Design review of a minibinder against the aldolase AraD

The target is ribulose-5-phosphate 4-epimerase/fuculose-1-phosphate aldolase AraD from Methanonatronarchaeia.

Target sequence: MNKVGDIVKIVKCMGNNSFFPGYSGNISVYEDPLLLISSSGTDLKNITTSDFVFLECRLDSFQLKQRGGGLVPSSETPLHIKTYEKTGPGCILHSHPDYSVVLSEKIDEIEFRSEGALELIGNKIEVLPEFDAGSLELAEKVSDYLKKNEVALVRNHGLFVKTDSLERAVSLTETVERDARQYYLELVIDG

Starting binder sequence: MDPDLWYLLVDPDNPGQRQLRDPDEQPVREIDAEARRLGFPAVPVVANPTLAEVLAAVEAHRAQ

The two are predicted to dock like this:
């Protein structure tokens, strides 16, 4: 089980790899009935303990509250909750990896060739259709996909990773982006 | 307030939603002032908690 301080440390270590441009991305950890989730507007590269909101909620009836004065959970909270409802406890890491996102704008799948990606993920990742960030359509599509996959790449948006441990979520995120970069370089060389 | 503990700020109008404060990031007097400004009771929890420990603190507070 992760301590909150360990979650902060792990996420900050990713900040040096340009996974969270601007204020993009979000993270949650769920152990029924408690959801820890990053607040709206959090800079994950500089995340602190105070950037988290703890939600005690029923997964099937959650609504975001619009109250001033306190932190507001991430606008993608519905996606996180829907995924936990369908897949059980764990963690979800959402990032905007540069090569993965750029390729997702142009092609329908990215081929993986490294031994690491083949072992951890498979020989490719499909690009899911584009939906508005924070929309119910995005939440339904991504959560359905994550019932059978640990990683979901969304066109013109980013990567969603659902795993049992944050360390694994980071590893899968880094693996997808590394192979996406290698695939991009292959396309350049062949073109 | 004990600087060796962490604190959950509990929104009384949304008690299912809480925010965590670490005295190493924000001195306890500033946490206390923030809690009073927001009208959010500050519930003590062990330092650097797991989610299970956060839940235990919530449940202990409700029993009062």
């Amino acid at each position: 089980m992760n301590k909150v301080g360990d979650i902060v440390k792990i996420v900050k270590c990713m900040g040096n790899n340009s996974f969270f441009p601007g204020y993009s991305g979000n993270i949650s950890v769920y152990e029924d009935p408690l959801l820890l989730i990053s607040s709206s507007g959090t800079d994950l590269k500089n995340i602190t303990t105070s950037d988290f909101v703890f939600l005690e909620c029923r997964l099937d009836s959650f609504q975001l509250k619009q109250r001033g004065g306190g932190l507001v959970p991430s606008s993608e909270t519905p996606l996180h909750i829907k995924t936990y409802e369908k897949t059980g406890p764990g963690c979800i890491l959402h990032s905007h990896p540069d090569y993965s996102v750029v390729l997702s704008e142009k092609i329908d799948e990215i081929e993986f060739r490294s031994e690491g990606a083949l072992e951890l993920i498979g020989n490719k990742i499909e690009v899911l259709p584009e939906f508005d960030a924070g929309s119910l359509e995005l939440a339904e599509k991504v959560s359905d996909y994550l019932k059978k996959n640990e990683v979901a790449l969304v066109r013109n948006h980013g990567l969603f990773v659902k795993t049992d441990s944050l360390e694994r979520a980071v590893s899968l995120t880094e693996t997808v982006e590394r192979d996406a970069r290698q695939y991009y370089l292959e396309l350049v060389i062949d073109g | 307030m004990d600087p060796d503990l962490w604190y959950l700020l509990v929104d009384p109008d949304n008690p299912g939603q809480r925010q965590l404060r670490d005295p190493d990031e924000q001195p306890v007097r500033e946490i206390d002032a923030e809690a009073r400004r927001l009208g959010f009771p500050a519930v003590p929890v062990v330092a650097n908690p797991t989610l299970a420990e956060v839940l235990a603190a919530v449940e202990a507070h409700r029993a009062q």

No binding measurements enter this review, and every structure and outcome is a computed prediction.

The first candidate makes the replacements D22S/L51K in the starting binder and is predicted to bind much more weakly. Binder L51, in the second helix, rests against target V29, E31, L34, L36 and F54, and lysine keeps only V29 and L34. In a binder loop, S22 loosens the contact that aspartate makes with target T49. Putting a charge on a largely hydrophobic patch is a likely cost, although the pair does not separate the two effects. The starting design remains the current lead.

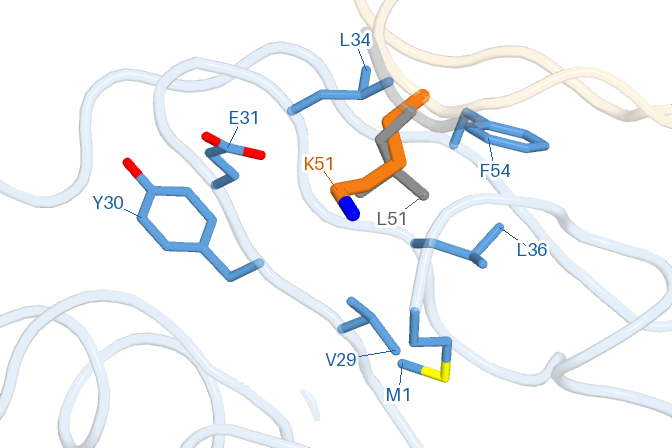
L51K near target V29, E31, L34, L36 and F54, with the old side chain in gray, the new one in orange and target residues in blue. Here and below, any dashes link polar atoms that lie close in one sampled model; the discussion ignores those that don't recur across predictions.

E59R, in the binder's second helix, leaves predicted affinity about where it was. The glutamate has no lasting contact with the target, and arginine only brushes target P33 and E56. The opposite charges form no salt bridge in this model, and the replacement is not kept.

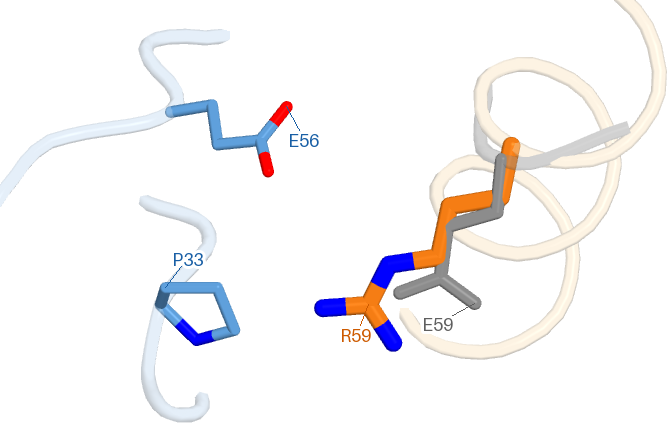
E59R with target P33 and E56.

With F40I/P49S, predicted affinity is far lower. Binder F40 grazes target R67 and G70 from a loop, and isoleucine loses that light contact. Binder position 49 keeps its backbone hydrogen bond to target V4 as serine. These small differences do not explain the drop. Proline may help hold its loop in shape, but either replacement could be responsible, and both are dropped.

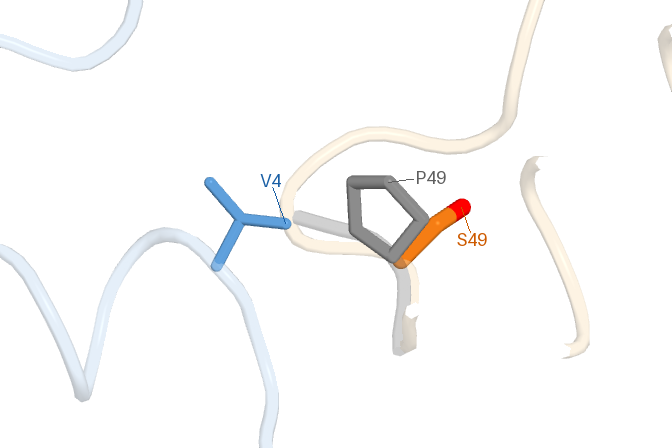
P49S with target V4.

R18F is predicted to bind much more tightly. Position 18 lies in the binder's second strand, which pairs with a target strand through backbone hydrogen bonds. Arginine makes one of these with target F54, along with a salt bridge to target E56. Phenylalanine keeps the backbone bond, gives up the salt bridge and lays its ring against target L34 and F54. Covering this hydrophobic surface appears to be worth more than the charge pair, even though binder E59 now sits near the like charge of target E56. This candidate becomes the current lead.

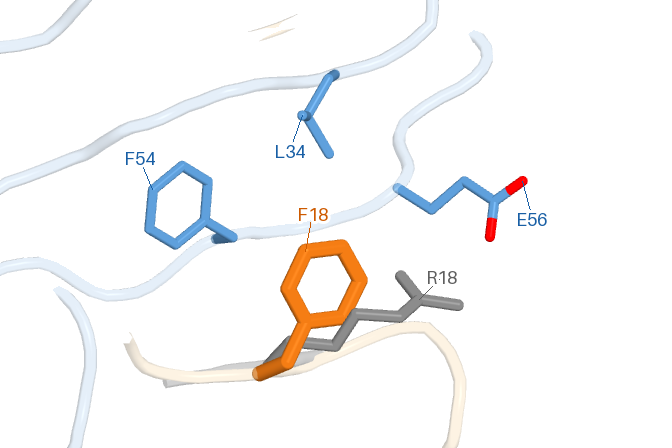
R18F with target L34, F54 and E56.

At the next position along the binder strand, Q19V scores level with the current lead. Valine retains glutamine's contact with target L71 and adds V53. Elsewhere, binder E25 gains hydrogen bonds to target T48 and S50, while binder L20 leaves target T49. Valine suits a strand, but the added contacts bring no net benefit, and Q19 stays.

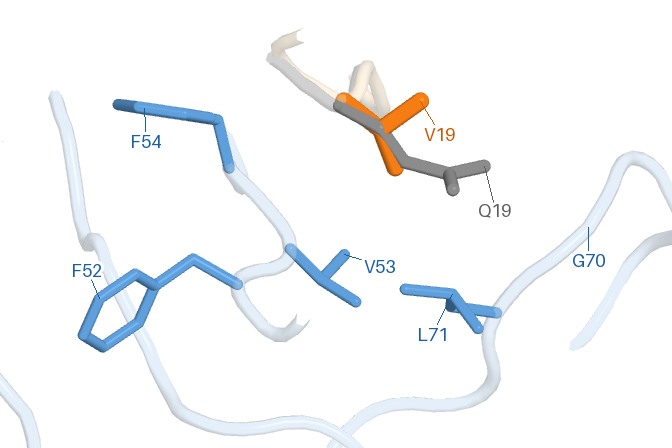
Q19V with target V53, F54 and L71.

L55R, in the binder's second helix, is predicted to be harmless but no help. Leucine and arginine both lie against target P33, so the carbon portion of arginine can presumably stand in for leucine. The current lead is unchanged.

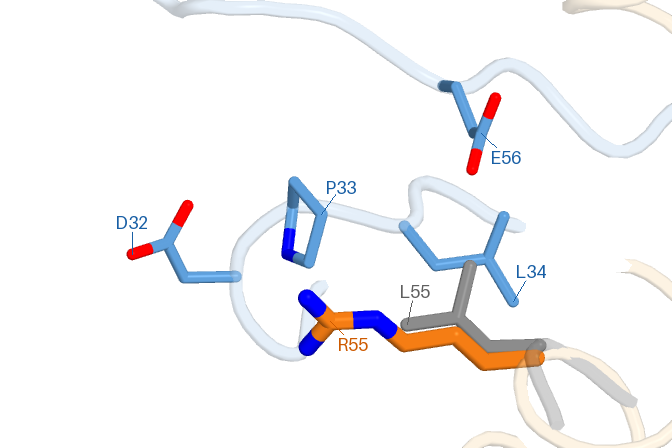
L55R with target D32, P33, L34 and E56.

The candidate R21E/P49E scores far below the current lead. Binder position 21, in the second strand, still touches target S50, and position 49 still bonds to target V4 through its backbone. Nearby, binder L20 loses target T49 and binder V54 loses target L34, while other contacts appear. The added negative charge may be unfavorable, or the loop may need its proline, which both candidates altered at 49 lack. Neither cause is isolated, and the pair is set aside.

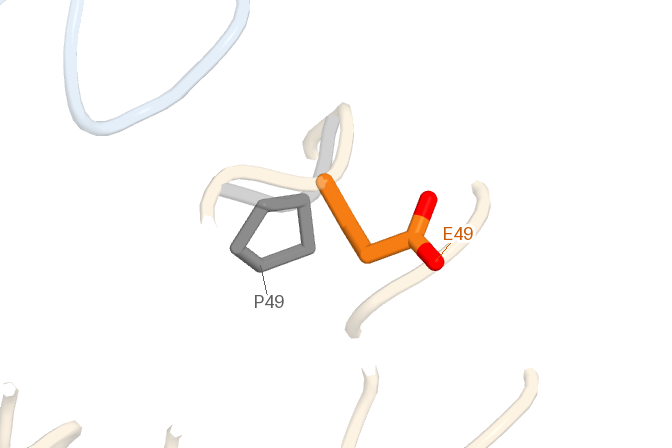
P49E, with no target residue close enough to be drawn.

Predicted affinity is essentially unchanged by L38Y. From the binder's first helix, leucine only skims target G69, whereas tyrosine settles against it, and binder N14 gains contact with target K65. A larger ring fits beside this glycine-rich loop without evident reward, so L38 stays.

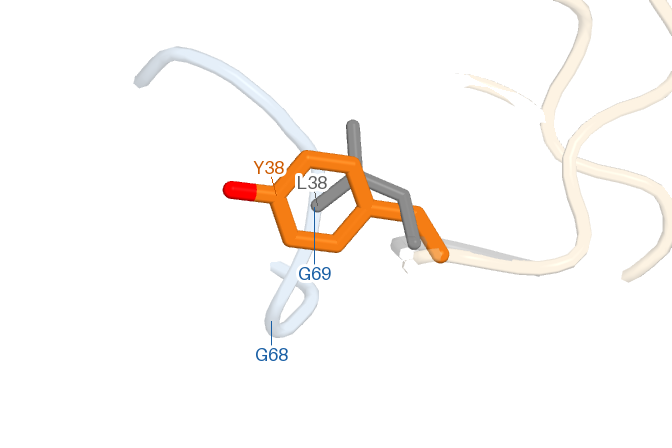
L38Y with target G68 and G69.

Q17K/E59R is predicted to bind more tightly than the current lead. In the binder's second strand, Q17 touches target V53 and L55 and hydrogen bonds to the backbone of target L71. Lysine keeps all of this, reaches target L64 and adds a bond to the backbone of target G69. Its long carbon chain suits the hydrophobic residues, and its amine suits exposed carbonyls. Binder R59 turns the like-charge approach to target E56 into a salt bridge, and binder N14 engages target L64 and K65.

E59R alone made no difference earlier, but binder R18 was then still paired with target E56. The gain could therefore come from either replacement or both. The two are carried forward with R18F as the current lead.

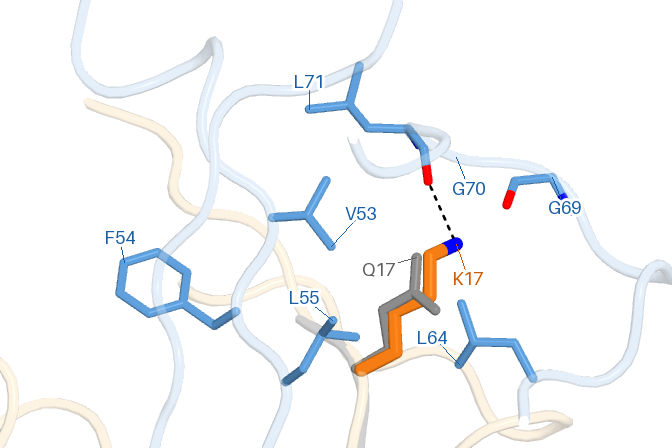
Q17K with target V53, L55, L64, G69 and L71.

A52E scores about the same as the current lead. Alanine in the binder's second helix is at the fringe of target M1 and E31, and glutamate makes fuller contact with M1 alone. Touching the end of the target chain seems to add little, and the replacement is not adopted.

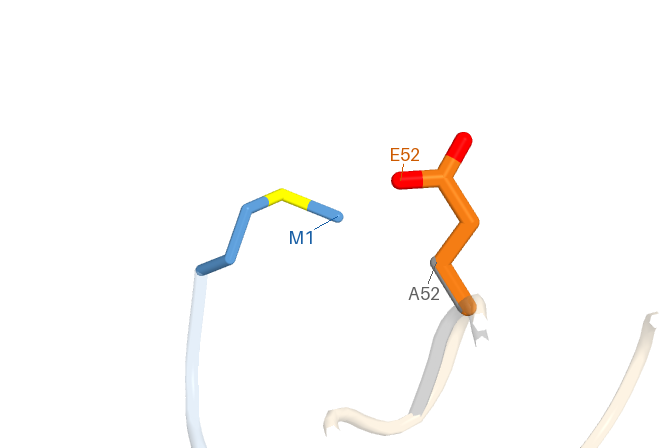
A52E with target M1.

The pair R21I/V54L is predicted to be harmful. Binder R21 now lies against target S50 and hydrogen bonds to its backbone, and isoleucine loses both interactions. In the second helix, binder V54 touches target L34 and F54, but the larger leucine keeps only F54. Either the lost polar contact or a poorer hydrophobic fit could account for the decline, and neither replacement is retained.

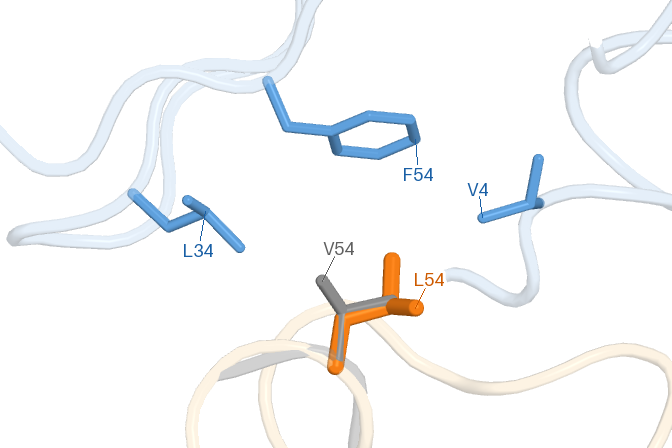
V54L with target V4, L34 and F54.

For L51Y, predicted affinity is lower. Tyrosine keeps leucine's contacts with target V29, E31 and L34, adds V4 and F54, and hydrogen bonds to the backbone of V29. However, it loses target L36, and binder L20 parts from target F54. The rigid ring with its polar tip may fit this patch less well than an aliphatic chain, despite reaching further. L51 stays.

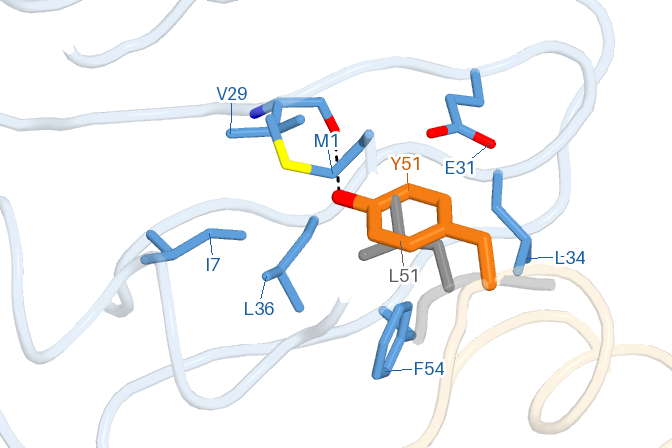
L51Y with target V29, E31, L34, L36 and F54.

E25D has no clear effect on predicted binding. From a binder loop, glutamate touches target T48 and hydrogen bonds to T48 and S50, while the shorter aspartate only just reaches them. Those bonds appear to contribute little, perhaps because water can replace them. The current lead keeps E25.

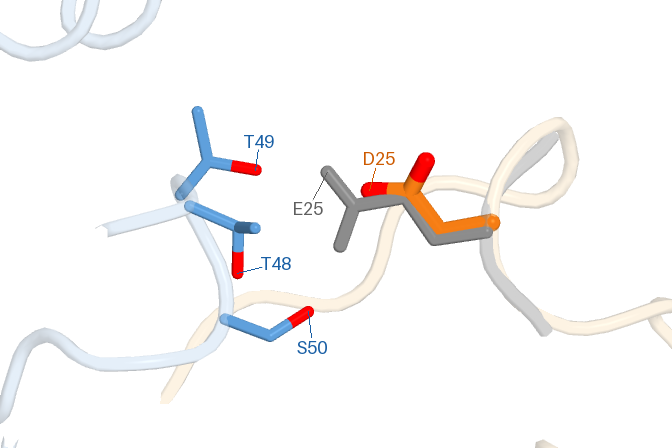
E25D with target T48, T49 and S50.

D22F is predicted to bind more weakly. Aspartate in this binder loop makes only glancing contact with target T49 and S50, and phenylalanine presses against both. Across the interface, binder L51 loses target V29. A large hydrophobic ring may be a poor match for these small polar residues, or it may shift the binder slightly. It is not carried forward.

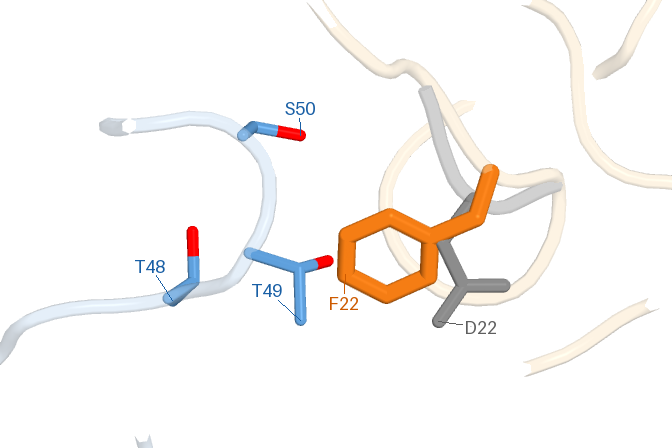
D22F with target T48, T49 and S50.

K17V/L20W scores far below the current lead. Valine at binder position 17 retains only target L55, losing V53, L64 and the hydrogen bonds to the G69 and L71 backbone. Further along the strand, tryptophan keeps leucine's contacts with target V4 and F54 and adds a hydrogen bond to T49, but binder R21 and E25 lose their bonds to target S50. Both the short reach of valine and the bulk of tryptophan are plausible causes. K17 and L20 remain.

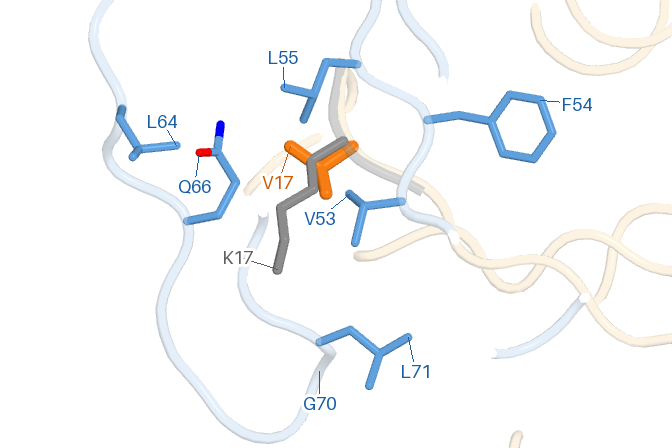
K17V with target V53, L55, L64 and L71.

The candidate P27S/F40Y is predicted to be harmless. Binder loop position 27 has no sustained target contact with either residue. Binder F40 lies against target G69 and G70, and tyrosine keeps G70 and hydrogen bonds to its backbone. Binder K17 meanwhile loses its bond to target G69, so the changes may offset each other. The current lead stands.

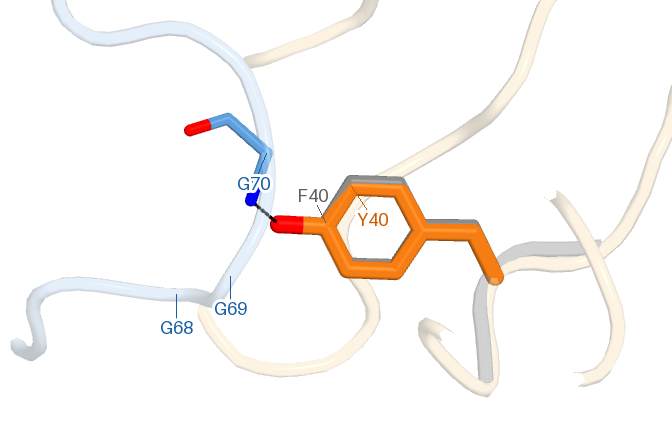
F40Y with target G68, G69 and G70.

With D22S/L51M, predicted affinity matches that of the current lead. Binder S22, like aspartate, only brushes target T49 and S50. Methionine at binder position 51 preserves the contacts with target V29, E31, L34 and L36 and adds L35, as suits a flexible nonpolar chain. Since D22S is tolerated here, lysine is the likelier cause of the large loss with D22S/L51K, although the backgrounds differ. The pair is not kept.

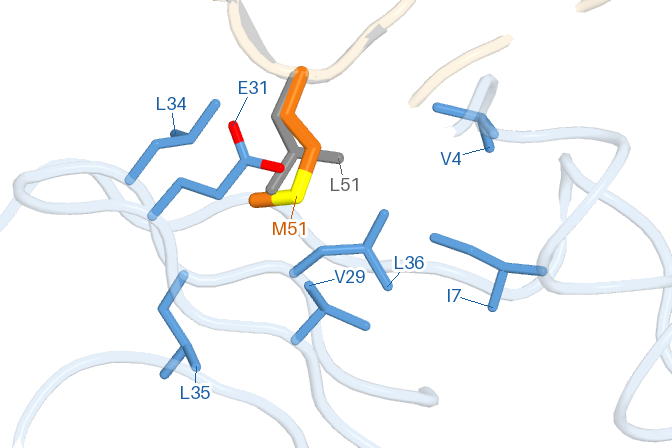
L51M with target V29, E31, L34, L35 and L36.

The best design overall carries Q17K/R18F/E59R. It is predicted to bind much more tightly than the starting design, and its interface is modelled with confidence.

Final binder sequence: MDPDLWYLLVDPDNPGKFQLRDPDEQPVREIDAEARRLGFPAVPVVANPTLAEVLAAVRAHRAQ

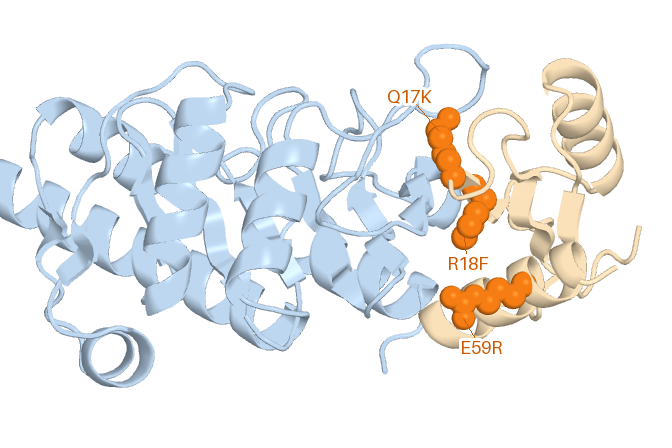
The whole final complex, with the target in pale blue, the binder in pale orange and the side chains at 17, 18 and 59 as orange spheres.

The predictions favor a binder that pairs its backbone with target F54 and E56 and covers the adjoining hydrophobic surface. Phenylalanine at binder position 18, against target L34 and F54, is the best-supported improvement. Binder L20 and V54 complete that cover, and position 51 favors leucine or methionine against target V29, L34 and L36. Around this core, the favored combination is a long hydrogen-bond donor at 17, reaching the backbone of target G69 and L71, with arginine at 59 joining binder R62 at target E56.

The predictions argue against tyrosine and probably lysine at binder position 51, and against phenylalanine at 22. They also favor keeping binder P49 and R21 and avoiding K17V, L20W, V54L and F40I, though that evidence comes only from paired replacements. Binder positions 19, 25, 38, 52 and 55 tolerate the replacements tried without gain, so extra contacts at these sites do not by themselves raise predicted affinity.